The target is a UrcA family protein from Sphingomonadales.

Target sequence: MNRILATGLFLGATLLSGAAHAQANAMLLAQANDRCMTTYAVRMTKTDATDDAIFAAATEGCKELKAQLFGAIDKEYPADQASGLKSQLDAAEKPNFMKLLQKIRTDRLQRGAN

Starting minibinder sequence: DEEEEEELEELLAEYYSMKNFSEIFEGPEAEELYEKAKEKFFEKYEKYKEKYGEEPFNLEEFEEE

Here is the predicted structure of the unmutated complex.
């Protein structure tokens, strides 16, 4: 479960990056949000859920991380860059997630359902 | 059994996430995060192999990393 990952790896990562956290906060949140969404994709493609249902569940489950990401973008980028980046993220979110779902399903067929 | 499957799912999520992230974000900050995620992924991949005595999936399909 995610609890084990957060405990062990999180502590190791923080030892060297204390000063850099403010500058890379948006990218760290982007990585965390991507991981959150991808976890839903991996787990729910094993169920009867439709791709649209999986996207909706991932969006709801990861919504706080996405809000934090957009807030960090507003803080760390000039207004014109922040607006453009958020627009690109919003436009790409669903298409990229659907491609991810298809990639996972295709890989499972080639690996024999795992 | 179930523990092994959960660890496989976490490993898969980490793998797909780092590849998906690298396709969406570019630049020196994103590249650094990708390299760190890749290191963590390979650490977990090797730990899985040691714990269960088998490869979770074929890394050749995902290019040398």
């Amino acid at each position: 479960m995610n609890r084990i990952l957060a405990t062990g790896l999180f502590l190791g990562a923080t030892l060297l990056s204390g000063a850099a956290h403010a500058q890379a906060n948006a990218m760290l949140l982007a990585q965390a949000n991507d991981r959150c969404m991808t976890t839903y994709a991996v787990r729910m493609t094993k169920t009867d859920a439709t791709d649209d249902a999986i996207f909706a569940a991932a969006t709801e489950g990861c919504k706080e991380l996405k809000a934090q990401l957009f807030g960090a973008i507003d803080k760390e980028y000039p207004a014109d860059q922040a607006s453009g980046l958020k627009s690109q993220l919003d436009a790409a979110e669903k298409p990229n997630f659907m491609k991810l779902l298809q990639k996972i399903r295709t890989d499972r067929l080639q690996r024999g359902a795992n | 059994d179930e523990e092994e499957e959960e660890e496989l799912e976490e490993l898969l999520a980490e793998y797909y996430s780092m590849k998906n992230f690298s396709e969406i974000f570019e630049g020196p900050e994103a590249e650094e995060l990708y390299e760190k995620a890749k290191e963590k992924f390979f650490e977990k991949y090797e730990k899985y192999k040691e714990k269960y005595g088998e490869e979770p999936f074929n890394l050749e399909e995902f290019e040398e990393e």

All structures and binding outcomes described here were computed, not measured.

## Trial 1

The starting binder received E6->Y, Y16->V and L33->N. E6 had no lasting partner, Y16 lay against target L100, K103 and I104 and hydrogen-bonded to D107, and L33 contacted target M27, L28 and Q31. Predicted binding was far weaker. V16 retained only target L100, and N33 only a hydrogen bond to target Q31, suggesting that lost hydrophobic packing was costly.

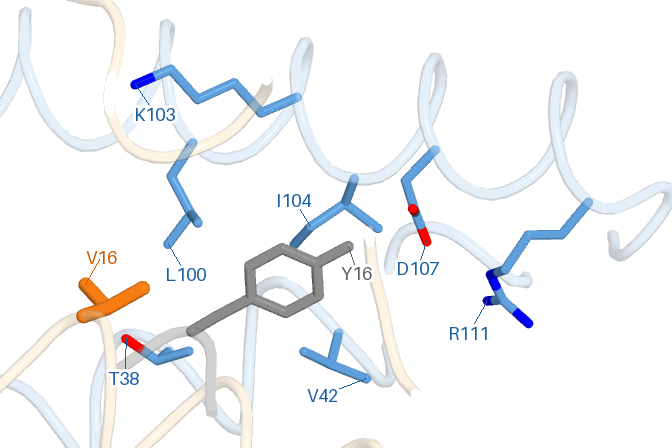
Y16->V near target L100, K103, I104 and D107, with the old side chain gray, the new one orange and target residues blue. Dashes in these pictures mark polar contacts in a single prediction; the text counts only contacts that most of the models share.

## Trial 2

I24->T, F25->V and E29->Y changed the region around a binder loop. F25 rested on target M27, A30 and L89, while the other two made glancing contacts. Computed binding went down. Y29 reached target A24 and M27, but V25 kept only M27, so valine was probably too small for this patch.

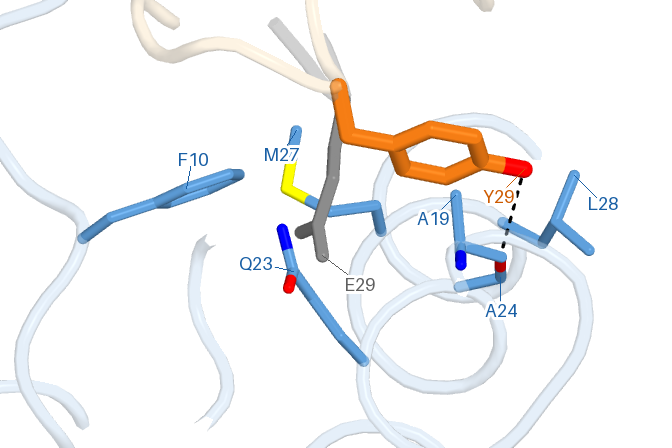
E29->Y beside target Q23, A24 and M27.

## Trial 3

Next came A13->G, A37->V and K40->E. Binder A13 sat against target T39, A37 grazed target Q31, and K40 had no regular partner. The variant scored below the current lead. The binder shifted, G13 formed a backbone hydrogen bond to target T38, and E14 lost its salt bridge to target R35. Glycine may also have loosened the helix.

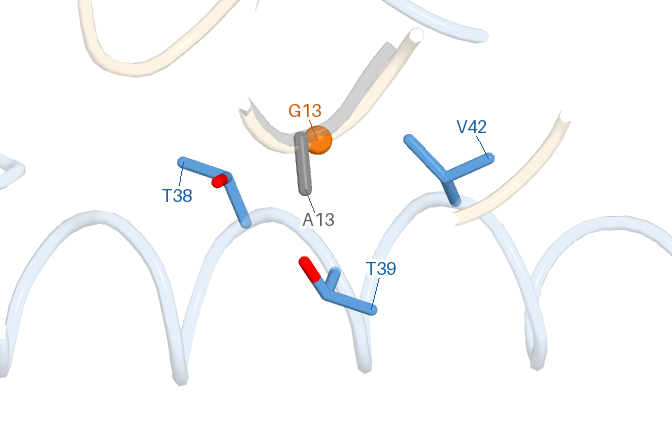
A13->G with target T38, T39 and V42.

## Trial 4

Y34->F and Y48->F altered tyrosines outside the interface, while K44->L removed a positive charge near target R35. Predicted binding was essentially unchanged, and the starting design was retained. None of the new side chains engaged the target, and the charge repulsion had apparently mattered little.

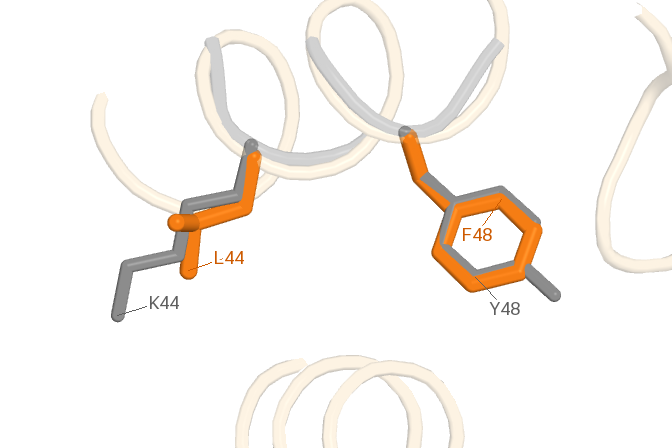
K44->L and Y48->F, with no target residue near enough to show.

## Trial 5

F25->V was combined with A30->L and K44->I. Binder F25 and A30 both touched target M27, and K44 lay near target R35. The set was computed to be unfavorable. L30 still met target M27, but V25 lost its hold on the target, again suggesting a need for the ring.

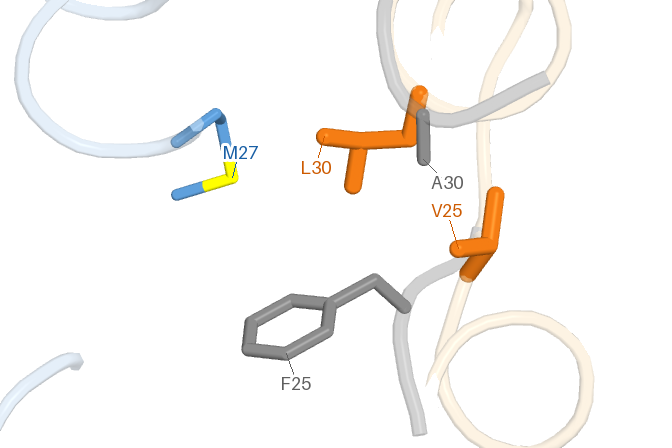
Binder mutations F25->V and A30->L beside target M27.

## Trial 6

This trial made E10->D, E14->K and F25->R. E10 skimmed target R35, E14 formed a salt bridge with it, and F25 covered target M27, A30 and L89. Computed binding went down sharply. No reliable bound arrangement emerged, so the new contacts were unknown. Plausibly, lysine repelled target R35 and arginine suited the nonpolar patch poorly.

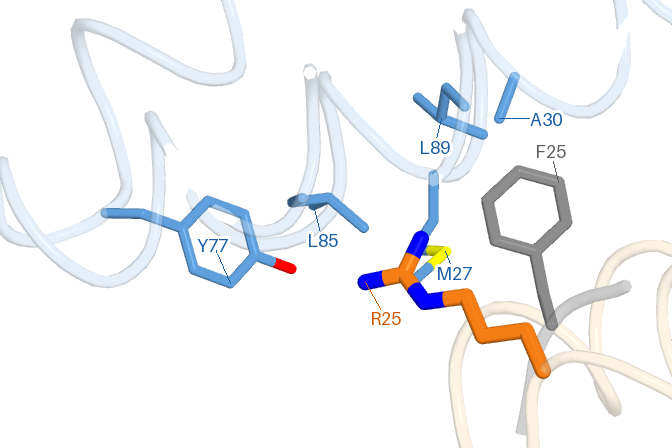
F25->R overlaid on the earlier complex, near target M27, A30 and L89.

## Trial 7

E6->D, K40->F and F57->D affected peripheral residues, of which only F57 brushed the target, at R111. Predicted binding was weaker. The binder moved, D57 met target A113, and E9 traded packing against target K46 for R43. These small differences offered no clear explanation.

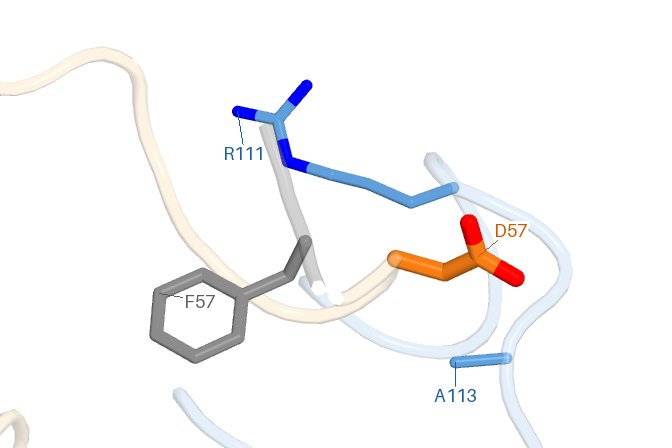
F57->D near target R111 and A113.

## Trial 8

E10->N and K44->I, both near target R35, accompanied L33->Y, which replaced the leucine lying on target M27 and L28. The result scored far below the current lead. Y33 only grazed target M27 and Q31, and F25 parted from target L89. The bulky tyrosine may have displaced the binder.

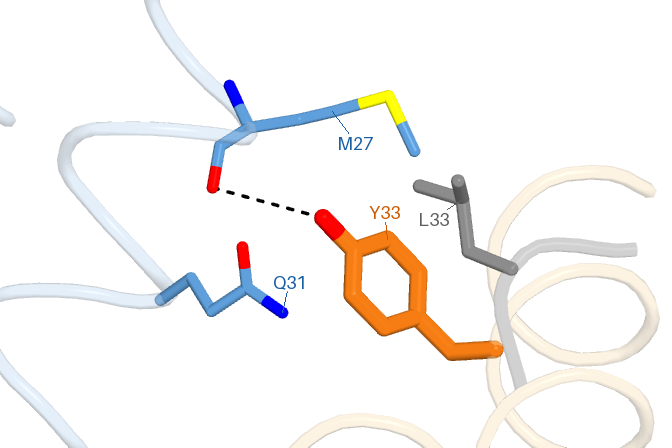
L33->Y beside target M27 and Q31.

## Trial 9

L33->F came with K40->A and F62->Y. Of the original residues, only L33 engaged the target, at M27, L28 and Q31. The variant was expected to be a much weaker binder. F33 still met target M27 and L28, but F21 lost target A30 and F25 lost target L89. A ring at position 33 seemed to disturb neighboring packing.

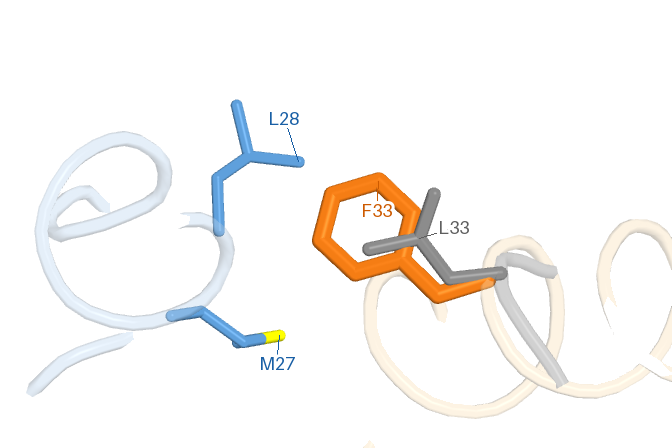
L33->F against target M27 and L28.

## Trial 10

The mutations were Y16->D, S17->H and A37->Q. Y16 covered the target surface around L100, S17 nestled among target D34, R35 and T38, and A37 skimmed target Q31. Computed binding went down. D16 made only faint contacts, H17 met just target D34, and E9 lost its salt bridges. Removing the ring and crowding position 17 could both have contributed.

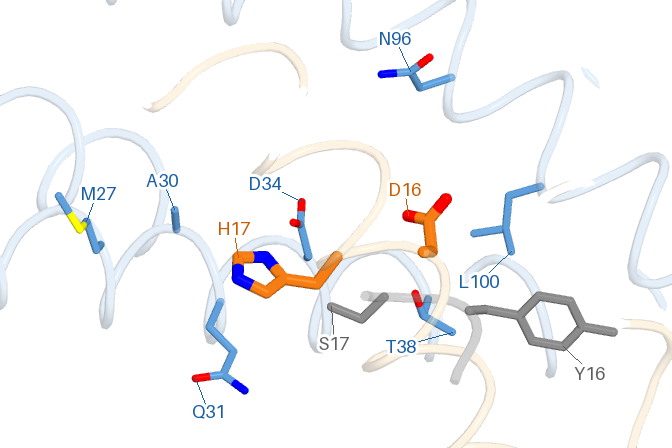
Y16->D and S17->H near target D34, T38, N96 and L100.

## Trial 11

E10->N, F25->Y and E26->S were made together. E10 brushed target R35, F25 occupied the patch of target M27, A30 and L89, and E26 had no lasting contact. Predicted binding was stronger, and this variant became the current lead, carrying all three mutations forward. The binder shifted, with Y25 preserving the ring's contacts and N10 and S26 touching the target lightly. The contacts did not reveal which mutation helped.

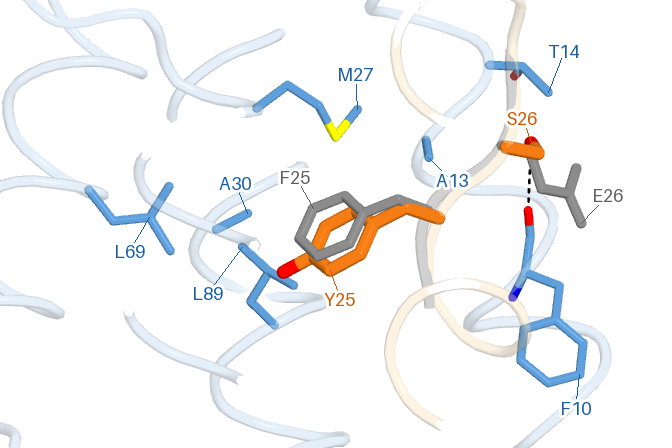
F25->Y and E26->S with target T14, M27, A30 and L89.

## Trial 12

The current lead received L12->F, A13->Q and L33->I. In that design, these residues touched target V42, R35, and the M27 and L28 pair, respectively. The combination was computed to be unfavorable. F12 moved to target R111, Q13 hydrogen-bonded to target T39, and S17 lost its bond to the backbone of target R35. Larger side chains may have hindered the first helix's close approach.

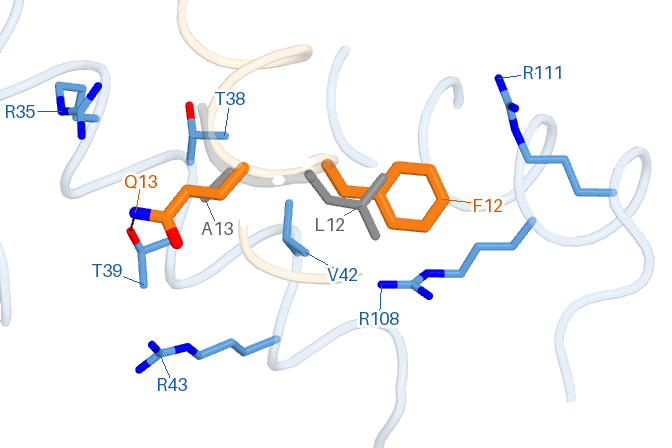
Binder mutations A13->Q and L12->F near target T39, V42 and R111.

## Trial 13

I24->G, L33->V and A37->E followed. I24 grazed target D34 and N96, L33 lay on target M27 and L28, and A37 brushed target Q31. The variant scored below the current lead. E37 gained a salt bridge to target R35, but V33 reached only target Q31, and N20 lost its hydrogen bond to target D34. The new ion pair apparently could not offset the losses.

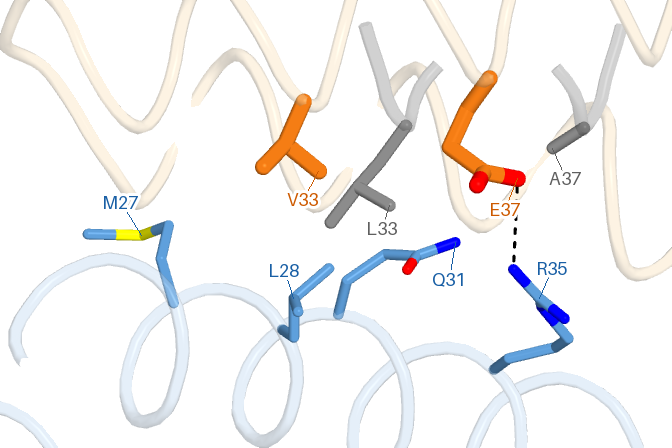
L33->V and A37->E with target M27, L28, Q31 and R35.

## Trial 14

This trial combined I24->S, A30->L and F57->W. Binder I24 lightly touched target D34 and N96, binder A30 met target M27, and F57 rested on target R111. Predicted binding was much weaker. W57 added target D107, but the binder shifted and L33 left target L28. Crowding by L30 was possible, though the contacts hardly explained so large a drop.

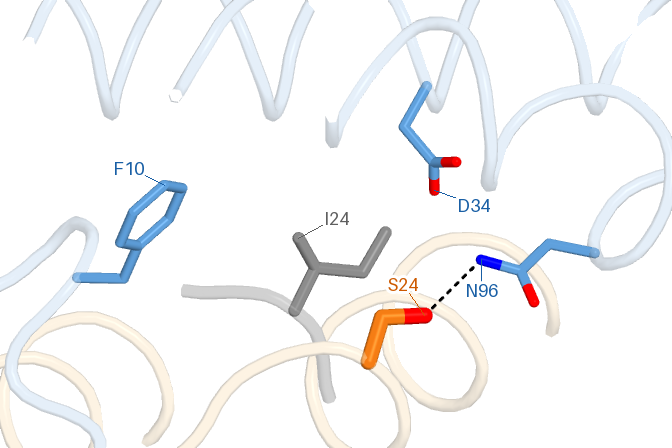
I24->S near target F10, D34 and N96.

## Trial 15

Next were E9->D, S17->A and E29->K. E9 formed salt bridges with target R43 and K46, S17 hydrogen-bonded to target D34 and the R35 backbone, and E29 had no regular partner. Computed binding went up, and all three mutations passed into the current lead. D9 kept the bridge to target K46, A17 fitted against target D34, R35 and T38, and K29 lay along target A24 and M27. Alanine favors helices and has no hydroxyl to desolvate, which may have outweighed the lost hydrogen bonds, although its effect was not isolated.

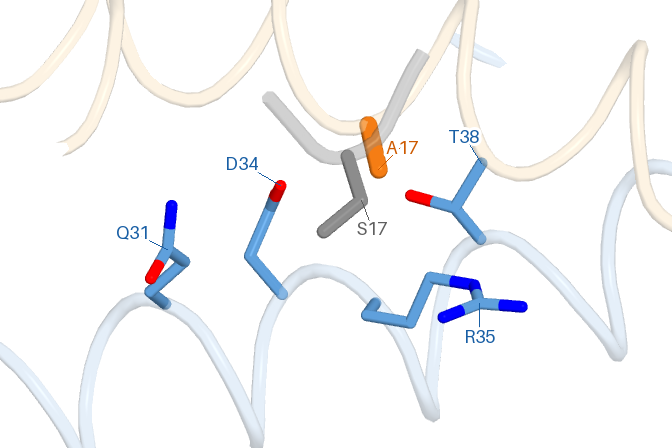
S17->A among target D34, R35 and T38.

## Trial 16

The reversion A17->S was joined by E14->F and E39->K. A17 touched target D34, R35 and T38, E14 leaned on target R35, and E39 lay outside the interface. This design was expected to be a weaker binder. F14 stayed on target R35 and S17 regained its hydrogen bonds, while Y25 lost target L89. The result was consistent with a preference for alanine at position 17.

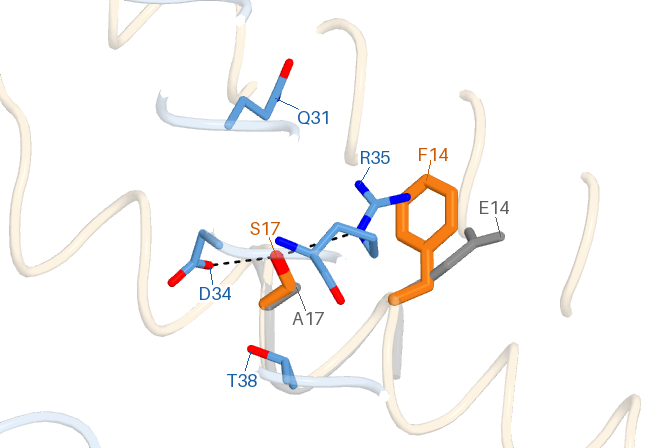
A17->S and E14->F beside target D34, R35 and T38.

## Trial 17

D9->E, A17->S and Y25->M changed residues that contacted the target around K46, D34 and M27, respectively. The variant scored far below the current lead. M25 touched a broader nonpolar surface, but the binder shifted, with E9 now pairing with target R108 and R111 near the like-charged D107. Losing the first helix's original alignment probably outweighed the added packing.

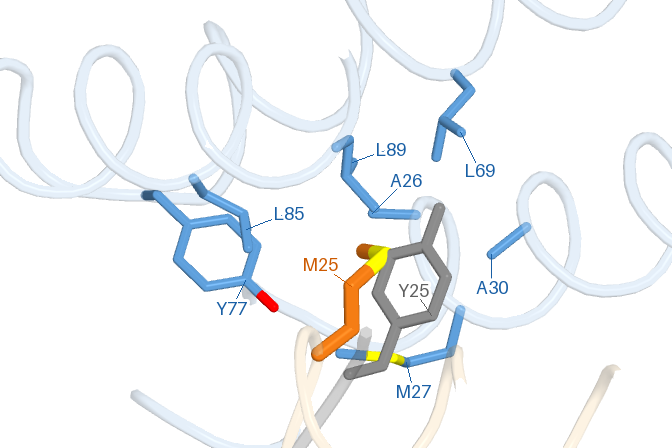
Y25->M among target M27, A30, L69, L85 and L89.

## Trial 18

E23->S and S26->P altered residues with little or no target contact, while L33->V shortened the side chain on target M27, L28 and Q31. Computed binding went down. V33 kept those neighbors but lost the backbone hydrogen bond to target Q31, and K29 left target M27. Valine's shorter reach or a loop stiffened by proline could have been responsible.

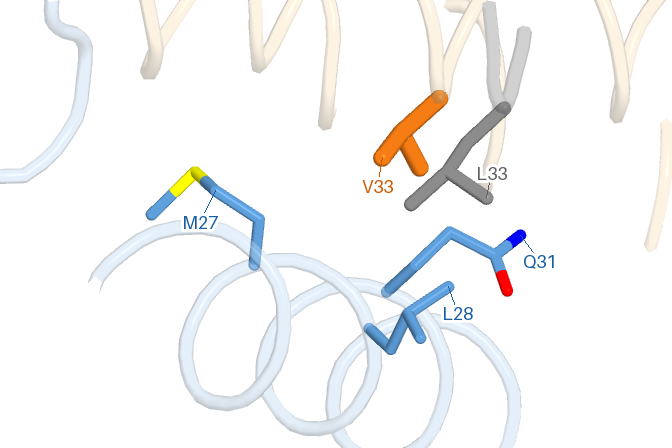
L33->V against target M27, L28 and Q31.

## Trial 19

The binder received E14->M, F21->L and N58->S. E14 rested on target R35, F21 spanned target M27, A30 and Q31, and N58 had no lasting partner. The set was computed to be strongly unfavorable. L21 retained only target Q31, binder A30 lost target M27, and L33 lost target L28. The F21 ring probably supported this whole cluster.

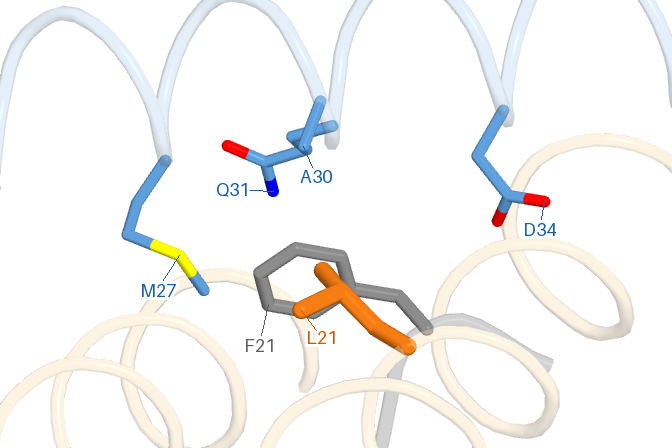
F21->L near target M27, A30 and Q31.

## The resulting design

The best design overall came from trial 15 and carried E9->D, E10->N, S17->A, F25->Y, E26->S and E29->K.

Final sequence: DEEEEEELDNLLAEYYAMKNFSEIYSGPKAEELYEKAKEKFFEKYEKYKEKYGEEPFNLEEFEEE

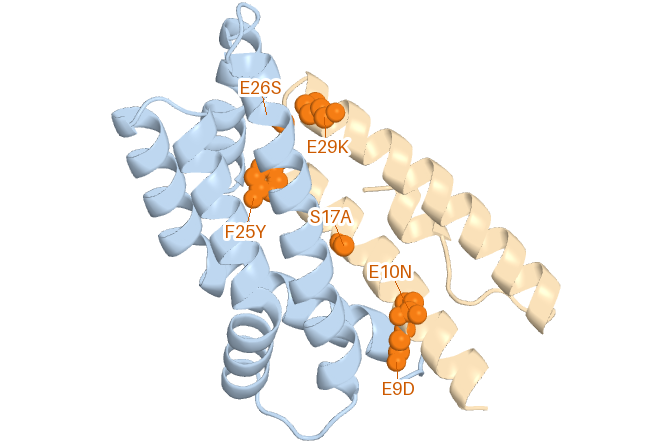
The final complex, with the target pale blue, the binder pale orange and side chains that differ from the start as orange spheres.

Because mutations were made in groups, preferences at single positions remained inferences. The predictions favored a hydrophobic cluster over target M27, L28, A30 and L89, built from phenylalanine at binder position 21, an aromatic ring at 25 and leucine at 33, with binder K29 and A30 alongside. On the first helix, they favored tyrosine at 16, reaching target L100, K103, I104 and D107, and small alanines at 13 and 17. Polar contacts completed the interface: acidic residues at 5 and 9 paired with target K46, while N10 and N20 hydrogen-bonded to target R43 and D34, respectively.

The predictions disfavored variants that removed the ring at binder position 16, 21 or 25, replaced L33 with anything tried, or enlarged 13, 17 or 30. Extra contacts elsewhere did not make up for disturbing these positions.